Researcher: A proline sits at the heart of this site, ringed by a nanobody's tryptophan, phenylalanine and arginine. It belongs to a stress-response A/B barrel domain-containing protein from Alphaproteobacteria.

The target: MIRHIVLLKFKDSVTEADKQSIYQELDALKGHVEGIRAFHAGPNVSVETEMMRGFNDAFWFDFESAAVRDAYLVDPHHQAAGARIVAHTKGGPEGVIVVDLEI

The starting nanobody: QVQLVESGGALVQPGGSLRLSCAASGFTVRDNDVRWYRQAPGKEREWVAGIFYPGRFKSYEDSVKGRFTISRDDARNTVYLQMNSLKPEDTAVYYCAKRPKDPDKPGPIYWGQGTQVTVSS

Predicted complex (target, then binder):
């Protein structure tokens, strides 16, 4: 199983409503990609604030396999969500960190 | 050796169009992220657009969305930036860039030499 974790540094202009809309779009991918086991999103609540480096939000998916993760990455609905996320982060791709764990 | 060579920069009038090219060597544009940046005089270099592996999704900074289109030609190993409805504020040196792929050695971003775009009447 693959845990796909994404850390986000949103632009200051991005509202909580914007974030929830993005997360709803991502959660809806369960209807388009078979083998998504879980989705979670929310604020970074770490007390180690200097080590957060401005990445104040995150989401993650659990995928049944690397094959499911690969299908997710090329799915047109994910491509739309990905484009939207990068448009809302500080410095575009500089505001996104991706970590894939095998679990 | 990774190398990026930008071309196509020119002087154009406001409302004009221009197509920039980024010829890549030492890696394949099919299998890598490629990003466009620009730097206006006295300003920090800013991200403009990117095409991202493996999903091939494209994203744009708000100020260029709807006017600029990034694309690629895998056979020529080249990335393009089509710029339409150009404004004076688009005047900058445009760079394409690639990050190192080695996760154990996060090295510097590979930059091209840049191509000058000037939008003026």
């Amino acid at each position: 199983m693959i845990r796909h974790i994404v850390l986000l540094k949103f632009k200051d202009s991005v509202t909580e409503a914007d974030k929830q809309s993005i997360y709803q779009e991502l959660d809806a991918l369960k209807g388009h990609v078979e083998g998504i086991r879980a989705f979670h999103a929310g604020p970074n609540v770490s007390v180690e604030t200097e080590m957060m480096r401005g990445f104040n939000d995150a989401f993650w998916f659990d995928f049944e396999s690397a094959a499911v993760r690969d299908a997710y990455l090329v799915d047109p609905h994910h491509q739309a969500a990905g484009a939207r996320i990068v448009a809302h982060t500080k410095g575009g791709p500089e505001g996104v960190i991706v970590v894939d764990l095998e679990i | 050796q990774v190398q990026l060579v930008e071309s196509g920069g020119a002087l154009v009038q406001p409302g004009g169009s221009l197509r920039l090219s980024c010829a890549a060597s030492g890696f394949t544009v099919r299998d890598n992220d490629v990003r466009w940046y620009r730097q206006a005089p006295g300003k920090e270099r800013e991200w403009v657009a990117g095409i991202f592996y493996p999903g091939r999704f494209k994203s744009y900074e708000d100020s260029v969305k709807g006017r600029f289109t990034i694309s690629r030609d895998d056979a020529r190993n080249t990335v393009y930036l089509q710029m339409n409805s150009l404004k004076p504020e688009d005047t900058a040196v445009y760079y394409c860039a690639k990050r190192p792929k080695d996760p154990d050695k996060p090295g510097p971003i590979y930059w091209g030499q840049g191509t000058q775009v000037t939008v003026s009447s």

Modeller: All structures here, and all verdicts on binding, are computed rather than measured. Numbering runs sequentially along each chain, not by an antibody scheme. That proline is the target's Pro93, next to Glu94. The site also includes helical residues from Leu73 to Ala87 and a loop residue, Lys11.

Researcher: Would the nanobody bind better or worse after Ser59Ile?

Modeller: Far worse, by prediction. In CDR2, Ser59 hydrogen-bonds to the target backbone at Ala83 and Ala87 and rests against Ala83 and Val86. Isoleucine is bulkier and has no hydroxyl, which may be why no reliable binding pose emerges.

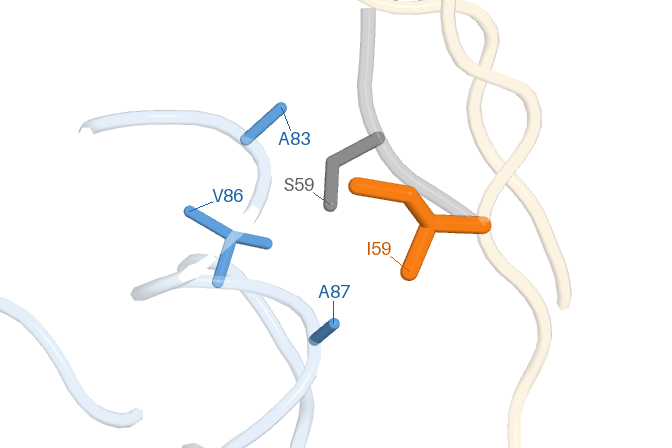
Ser59Ile, with the old side chain gray, the new one orange, and target Ala83, Val86 and Ala87 blue. The close-ups each come from a single predicted structure, whose polar contacts are dashed; a bond that most other predictions lack is treated as absent in the text.

Researcher: Is Phe57Asn a gain or a loss?

Modeller: A large predicted loss. This CDR2 ring lies against the target's Gln79, Gly82, Ala83 and Val86. Short, polar asparagine probably covers that helix face poorly, and the binder's placement becomes uncertain.

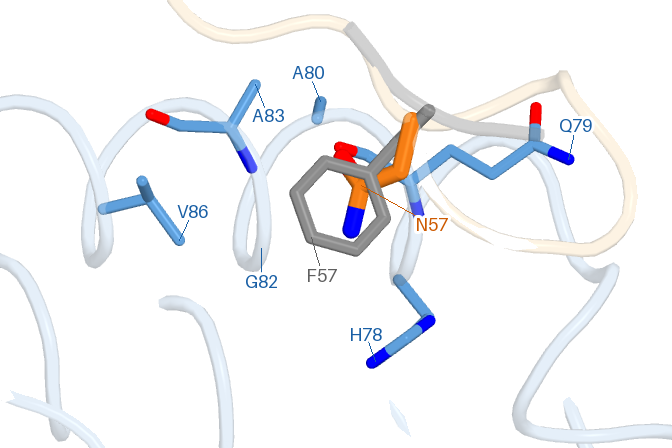
Phe57Asn overlaid on the earlier pose, with target His78, Gln79, Ala80, Gly82, Ala83 and Val86.

Researcher: Characterise the outcome of Gly55Leu.

Modeller: Severely impaired binding is expected. The backbone of Gly55, in CDR2, hydrogen-bonds to the target's Gln79, whereas leucine yields no dependable complex. Glycine may allow a loop shape that other residues resist.

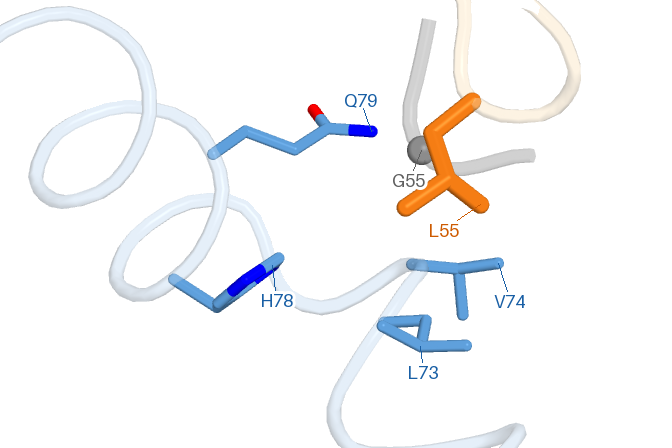
Gly55Leu with target Leu73, Val74, His78 and Gln79.

Researcher: True or false: with Phe57Met, the nanobody binds less well than the start.

Modeller: False; it is predicted to bind better, and becomes the best design so far. Methionine keeps the contacts with the target's Gln79, Gly82 and Ala83 but gives up Val86. Its flexible, nonpolar chain may follow the helix more comfortably than a rigid ring.

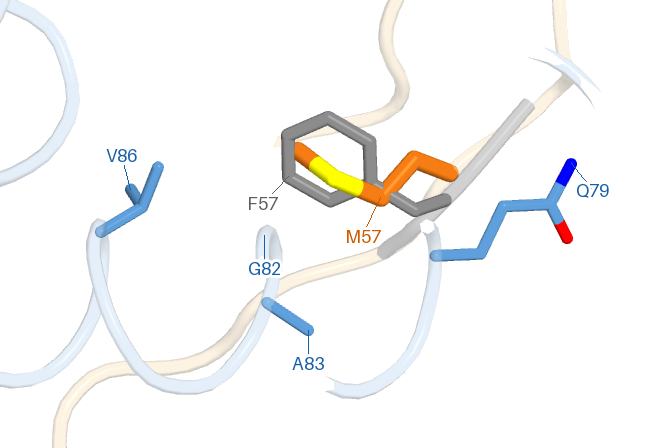
Phe57Met with target Gln79, Gly82, Ala83 and Val86.

Researcher: Is adding Pro108Tyr an upgrade?

Modeller: Yes, a predicted upgrade, carried forward alongside Met57. Neither residue at this CDR3 position touches the target consistently, so the contacts there don't explain the gain.

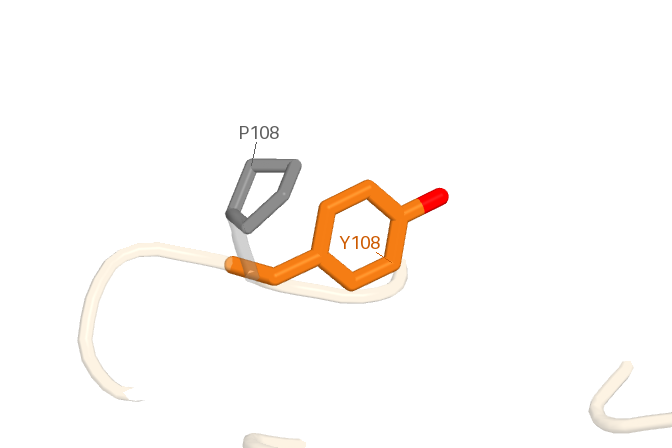
Pro108Tyr, with no target residue near enough to draw.

Researcher: Would binding be better or worse after Met57Phe?

Modeller: Worse, as modelled, so methionine stays. The ring regains the target's Val86 while keeping Gln79, Gly82 and Ala83. Touching more of the helix need not mean fitting it better.

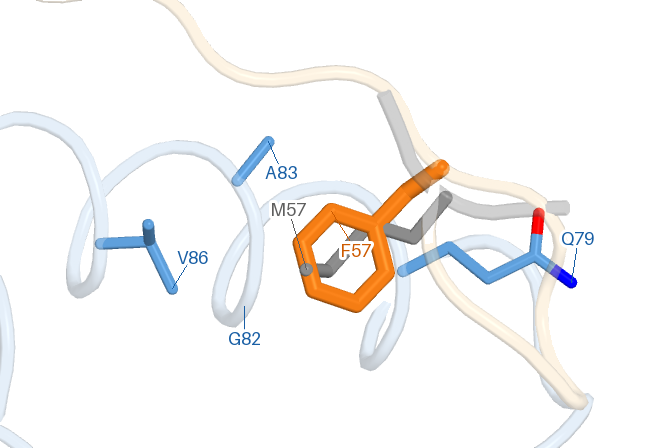
Met57Phe with target Gln79, Gly82, Ala83 and Val86.

Researcher: Is Phe52His + Pro54Asn a gain or a loss?

Modeller: A heavy computed loss. In the best design so far, these CDR2 residues cover nonpolar target patches: Phe52 meets Val86 and Pro93, and Pro54 meets Leu73 and Val74. Polar replacements plausibly suit those patches badly, and no clear pose remains, but neither substitution can be blamed individually.

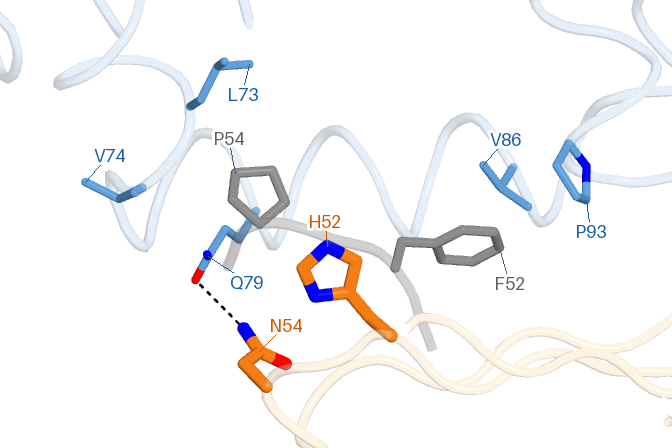
Phe52His + Pro54Asn with target Leu73, Val74, Gln79, Val86 and Pro93.

Researcher: Characterise the outcome of Arg35Phe + Phe52Tyr.

Modeller: Greatly impaired binding is predicted. In the best design so far, Arg35 of CDR1 leans on the target's Pro93 and forms a salt bridge with Glu94. Phenylalanine removes that charge, while Tyr52 adds a hydroxyl to a ring that faced nonpolar residues. Either could matter, and the complex is too uncertain to say more.

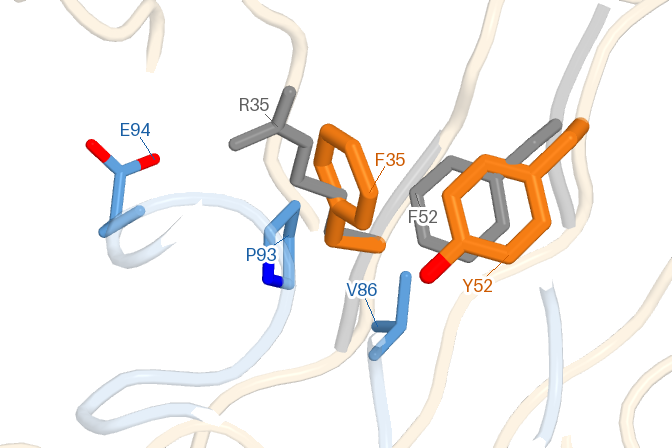
Arg35Phe + Phe52Tyr overlaid on the earlier pose, with target Val86, Pro93 and Glu94.

Researcher: True or false: Gly55Tyr binds less well than the best design so far.

Modeller: True, it is expected to bind less well. Tyrosine finds room against the target's Leu73 and Val74, but the backbone hydrogen bond to Gln79 disappears, as does the salt bridge between binder Asp62 and target Lys11. The new packing apparently fails to repay those losses.

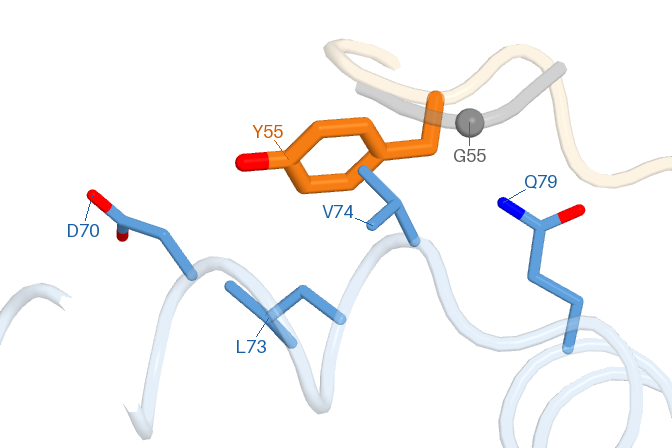
Gly55Tyr with target Asp70, Leu73, Val74 and Gln79.

Researcher: Is Arg35Tyr an upgrade?

Modeller: No, a steep predicted downgrade. Tyrosine still touches the target's Pro93 but cannot form a salt bridge with Glu94, and the binder's Arg99 loses its own bridge to that glutamate. Packing alone seems insufficient here.

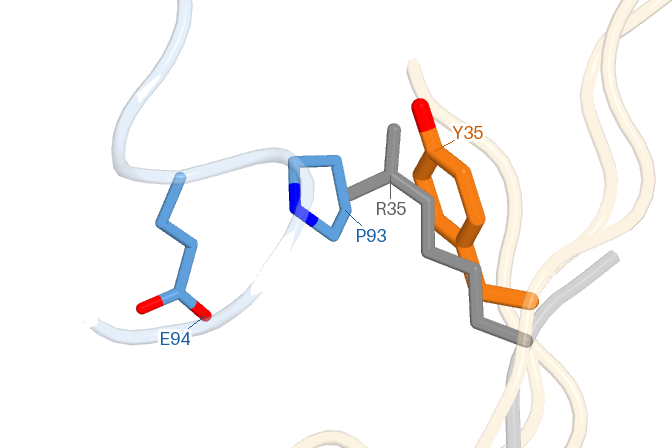
Arg35Tyr with target Pro93 and Glu94.

Researcher: Would binding be better or worse after Arg35Met + Ser59Val?

Modeller: Much worse, by computation. Methionine lacks the charge that pairs with the target's Glu94, and valine lacks the hydroxyl that bonds to its helix backbone. The design has no trustworthy pose, and the two effects can't be separated.

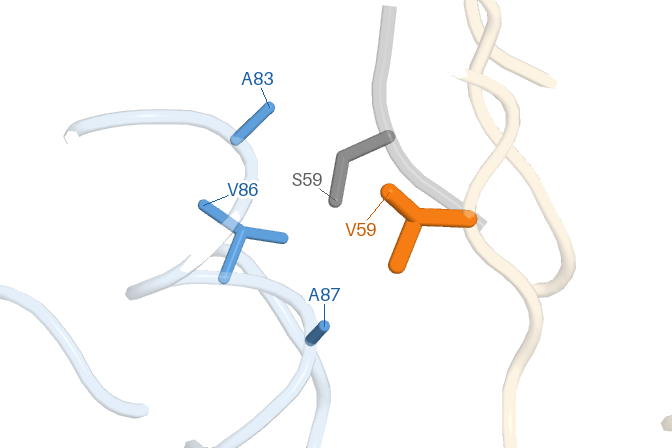
Ser59Val with target Ala83, Val86 and Ala87.

Researcher: Is Met57Asn a gain or a loss?

Modeller: A large expected loss. Methionine's packing along the target's Gln79, Gly82 and Ala83 gives way to an uncertain placement. Asparagine fares as poorly against methionine as against phenylalanine, suggesting that it is too short or too polar.

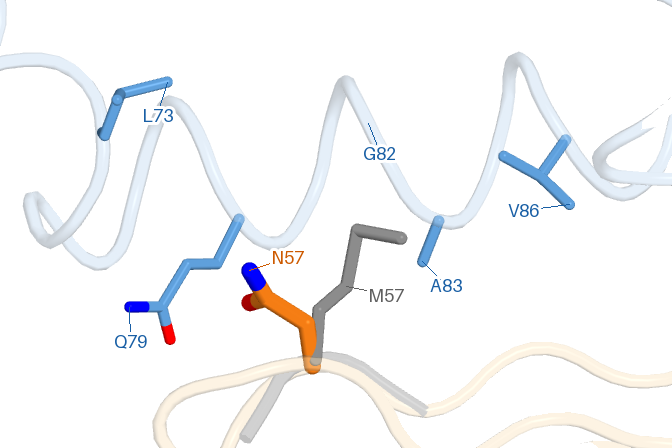
Met57Asn overlaid on the earlier pose, with target Leu73, Gln79, Gly82, Ala83 and Val86.

Researcher: Characterise the outcome of Met57Val.

Modeller: Sharply impaired binding, as predicted here, with no convincing pose. Valine is nonpolar, so greasiness alone isn't enough. Being short and branched near the backbone, it probably cannot reach across the target's Gly82 and Ala83 as methionine and phenylalanine do.

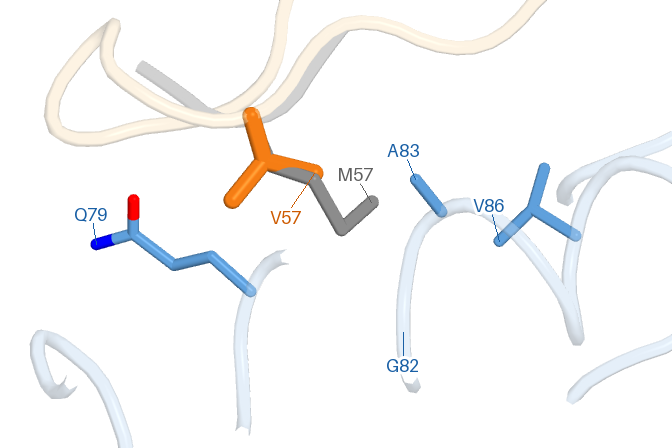
Met57Val overlaid on the earlier pose, with target Gln79, Gly82, Ala83 and Val86.

Researcher: True or false: Lys101Thr weakens binding.

Modeller: False; it is predicted to bind about as well. Neither side chain at this CDR3 position makes lasting contact with the target, which fits that result. The best design so far keeps Lys101.

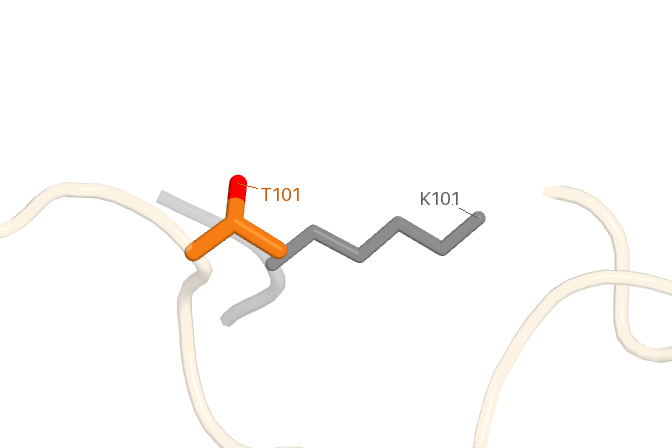
Lys101Thr, with no target residue near enough to draw.

Researcher: Is Arg99His an upgrade?

Modeller: No, a major modelled downgrade. Arg99 reaches from CDR3 to pair with the target's Glu94. Histidine, shorter and mostly uncharged, holds no stable contact, and the binder's Arg35 loses its bridge too. Together with Arg35Tyr, this suggests that the arginines support each other at that glutamate.

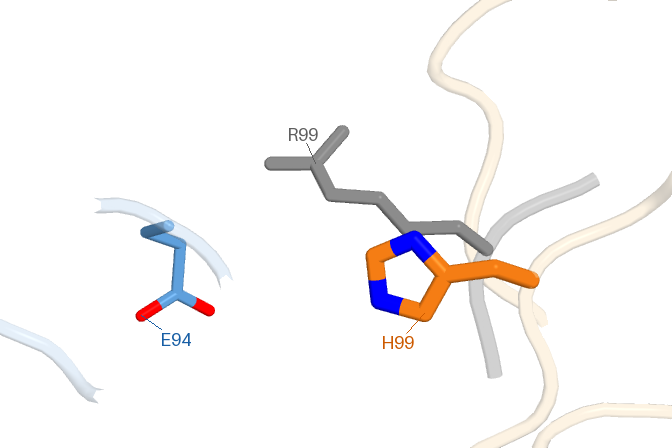
Arg99His with target Glu94.

Researcher: Would binding be better or worse after Arg56Gly + Pro100Ser?

Modeller: Better, by prediction, and both join the best design so far. Neither position 56 in CDR2 nor position 100 in CDR3 steadily touches the target, before or after, so their contacts offer no explanation. Added flexibility might help the neighbouring Met57 and Arg99 settle, but neither substitution can take the credit alone.

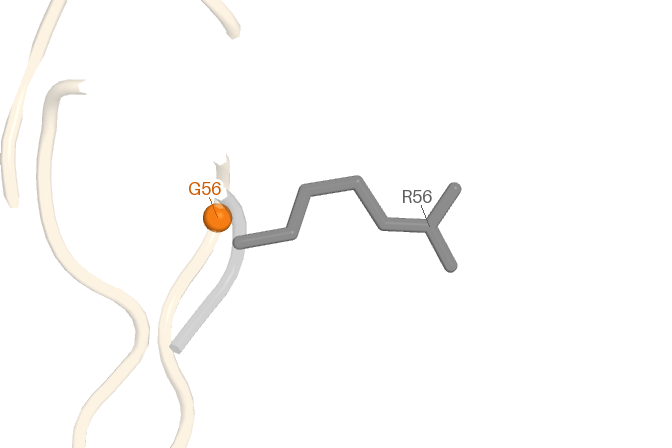
Arg56Gly, with no target residue near enough to draw.

Researcher: Is Gly55Glu + Arg99Ile a gain or a loss?

Modeller: A large predicted loss. In the best design so far, Gly55 only grazes the target's Val74 and Gln79, while Arg99 bridges to Glu94. The altered binder sits differently, with Glu55 pairing with target Lys11 and Ile99 against target Glu25. Those contacts belong to another pose, and either substitution could drive the shift.

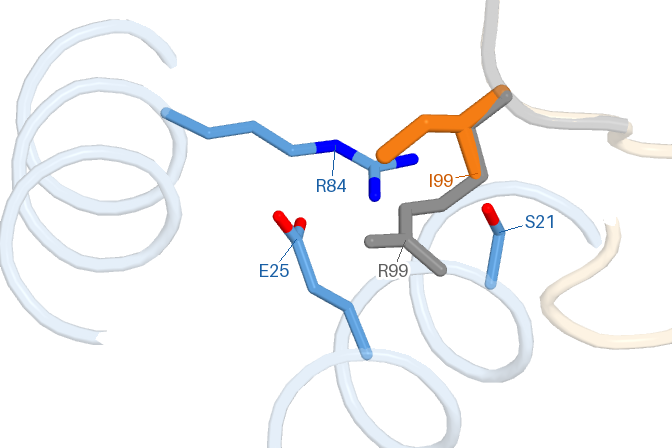
Arg99Ile, with the old binder overlaid on the new pose, beside target Ser21, Glu25 and Arg84.

Researcher: Characterise the outcome of Met57Ser + Arg99His.

Modeller: Badly impaired binding is expected. Serine is probably too small to replace methionine along the target's helix, and histidine alone already forfeits the bridge to its Glu94. The binder can't be placed reliably, and serine's share of the loss is unknown.

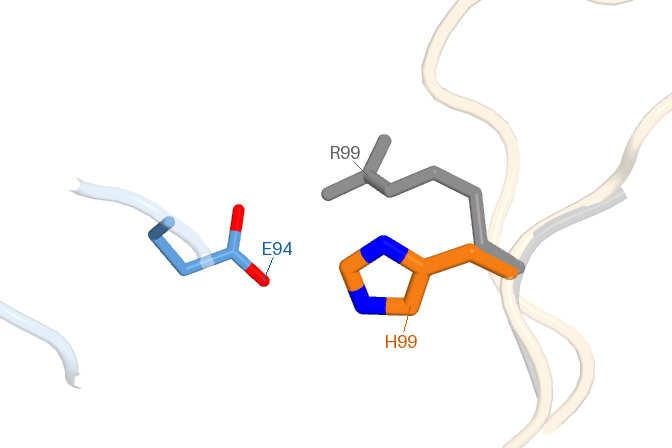
Arg99His overlaid on the earlier pose, with target Glu94.

Researcher: Which design ranks highest overall?

Modeller: The one with Arg56Gly + Phe57Met + Pro100Ser + Pro108Tyr. It is predicted to bind far better than the start, and its interface is modelled with confidence.

Its sequence: QVQLVESGGALVQPGGSLRLSCAASGFTVRDNDVRWYRQAPGKEREWVAGIFYPGGMKSYEDSVKGRFTISRDDARNTVYLQMNSLKPEDTAVYYCAKRSKDPDKPGYIYWGQGTQVTVSS

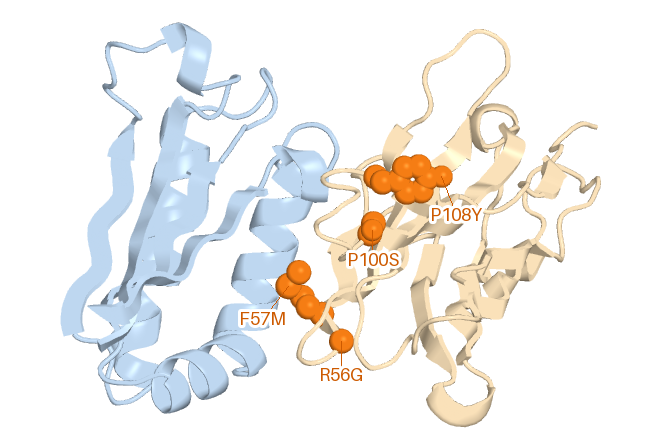
The whole final complex, target pale blue and binder pale orange, with side chains that differ from the start as orange spheres.

Researcher: What does this target want from a binder?

Modeller: The predictions favor a nonpolar centre flanked by charge pairs. The binder's Trp47 and Phe52 cover target Val86 and Pro93, while its Pro54 covers Leu73 and Val74. Target Glu94 is best served by arginines at binder positions 35 and 99, and also takes a hydrogen bond from Tyr37. Target Lys11 pairs with the binder's Glu61 and Asp62. Those acids, Tyr37 and Trp47 are framework residues that no design varies, so their value is inferred from contacts alone.

Along the target's helix, the predictions favor a long nonpolar side chain at binder position 57, methionine ahead of phenylalanine, and a small hydrogen-bonding serine at 59, with glycine kept at 55. They disfavor short side chains at 57, branched nonpolar ones at 59, polar replacements at 52 and 54 together, and the loss of either arginine. Loop positions without steady target contact also matter: the predictions favor Tyr108, and Gly56 together with Ser100.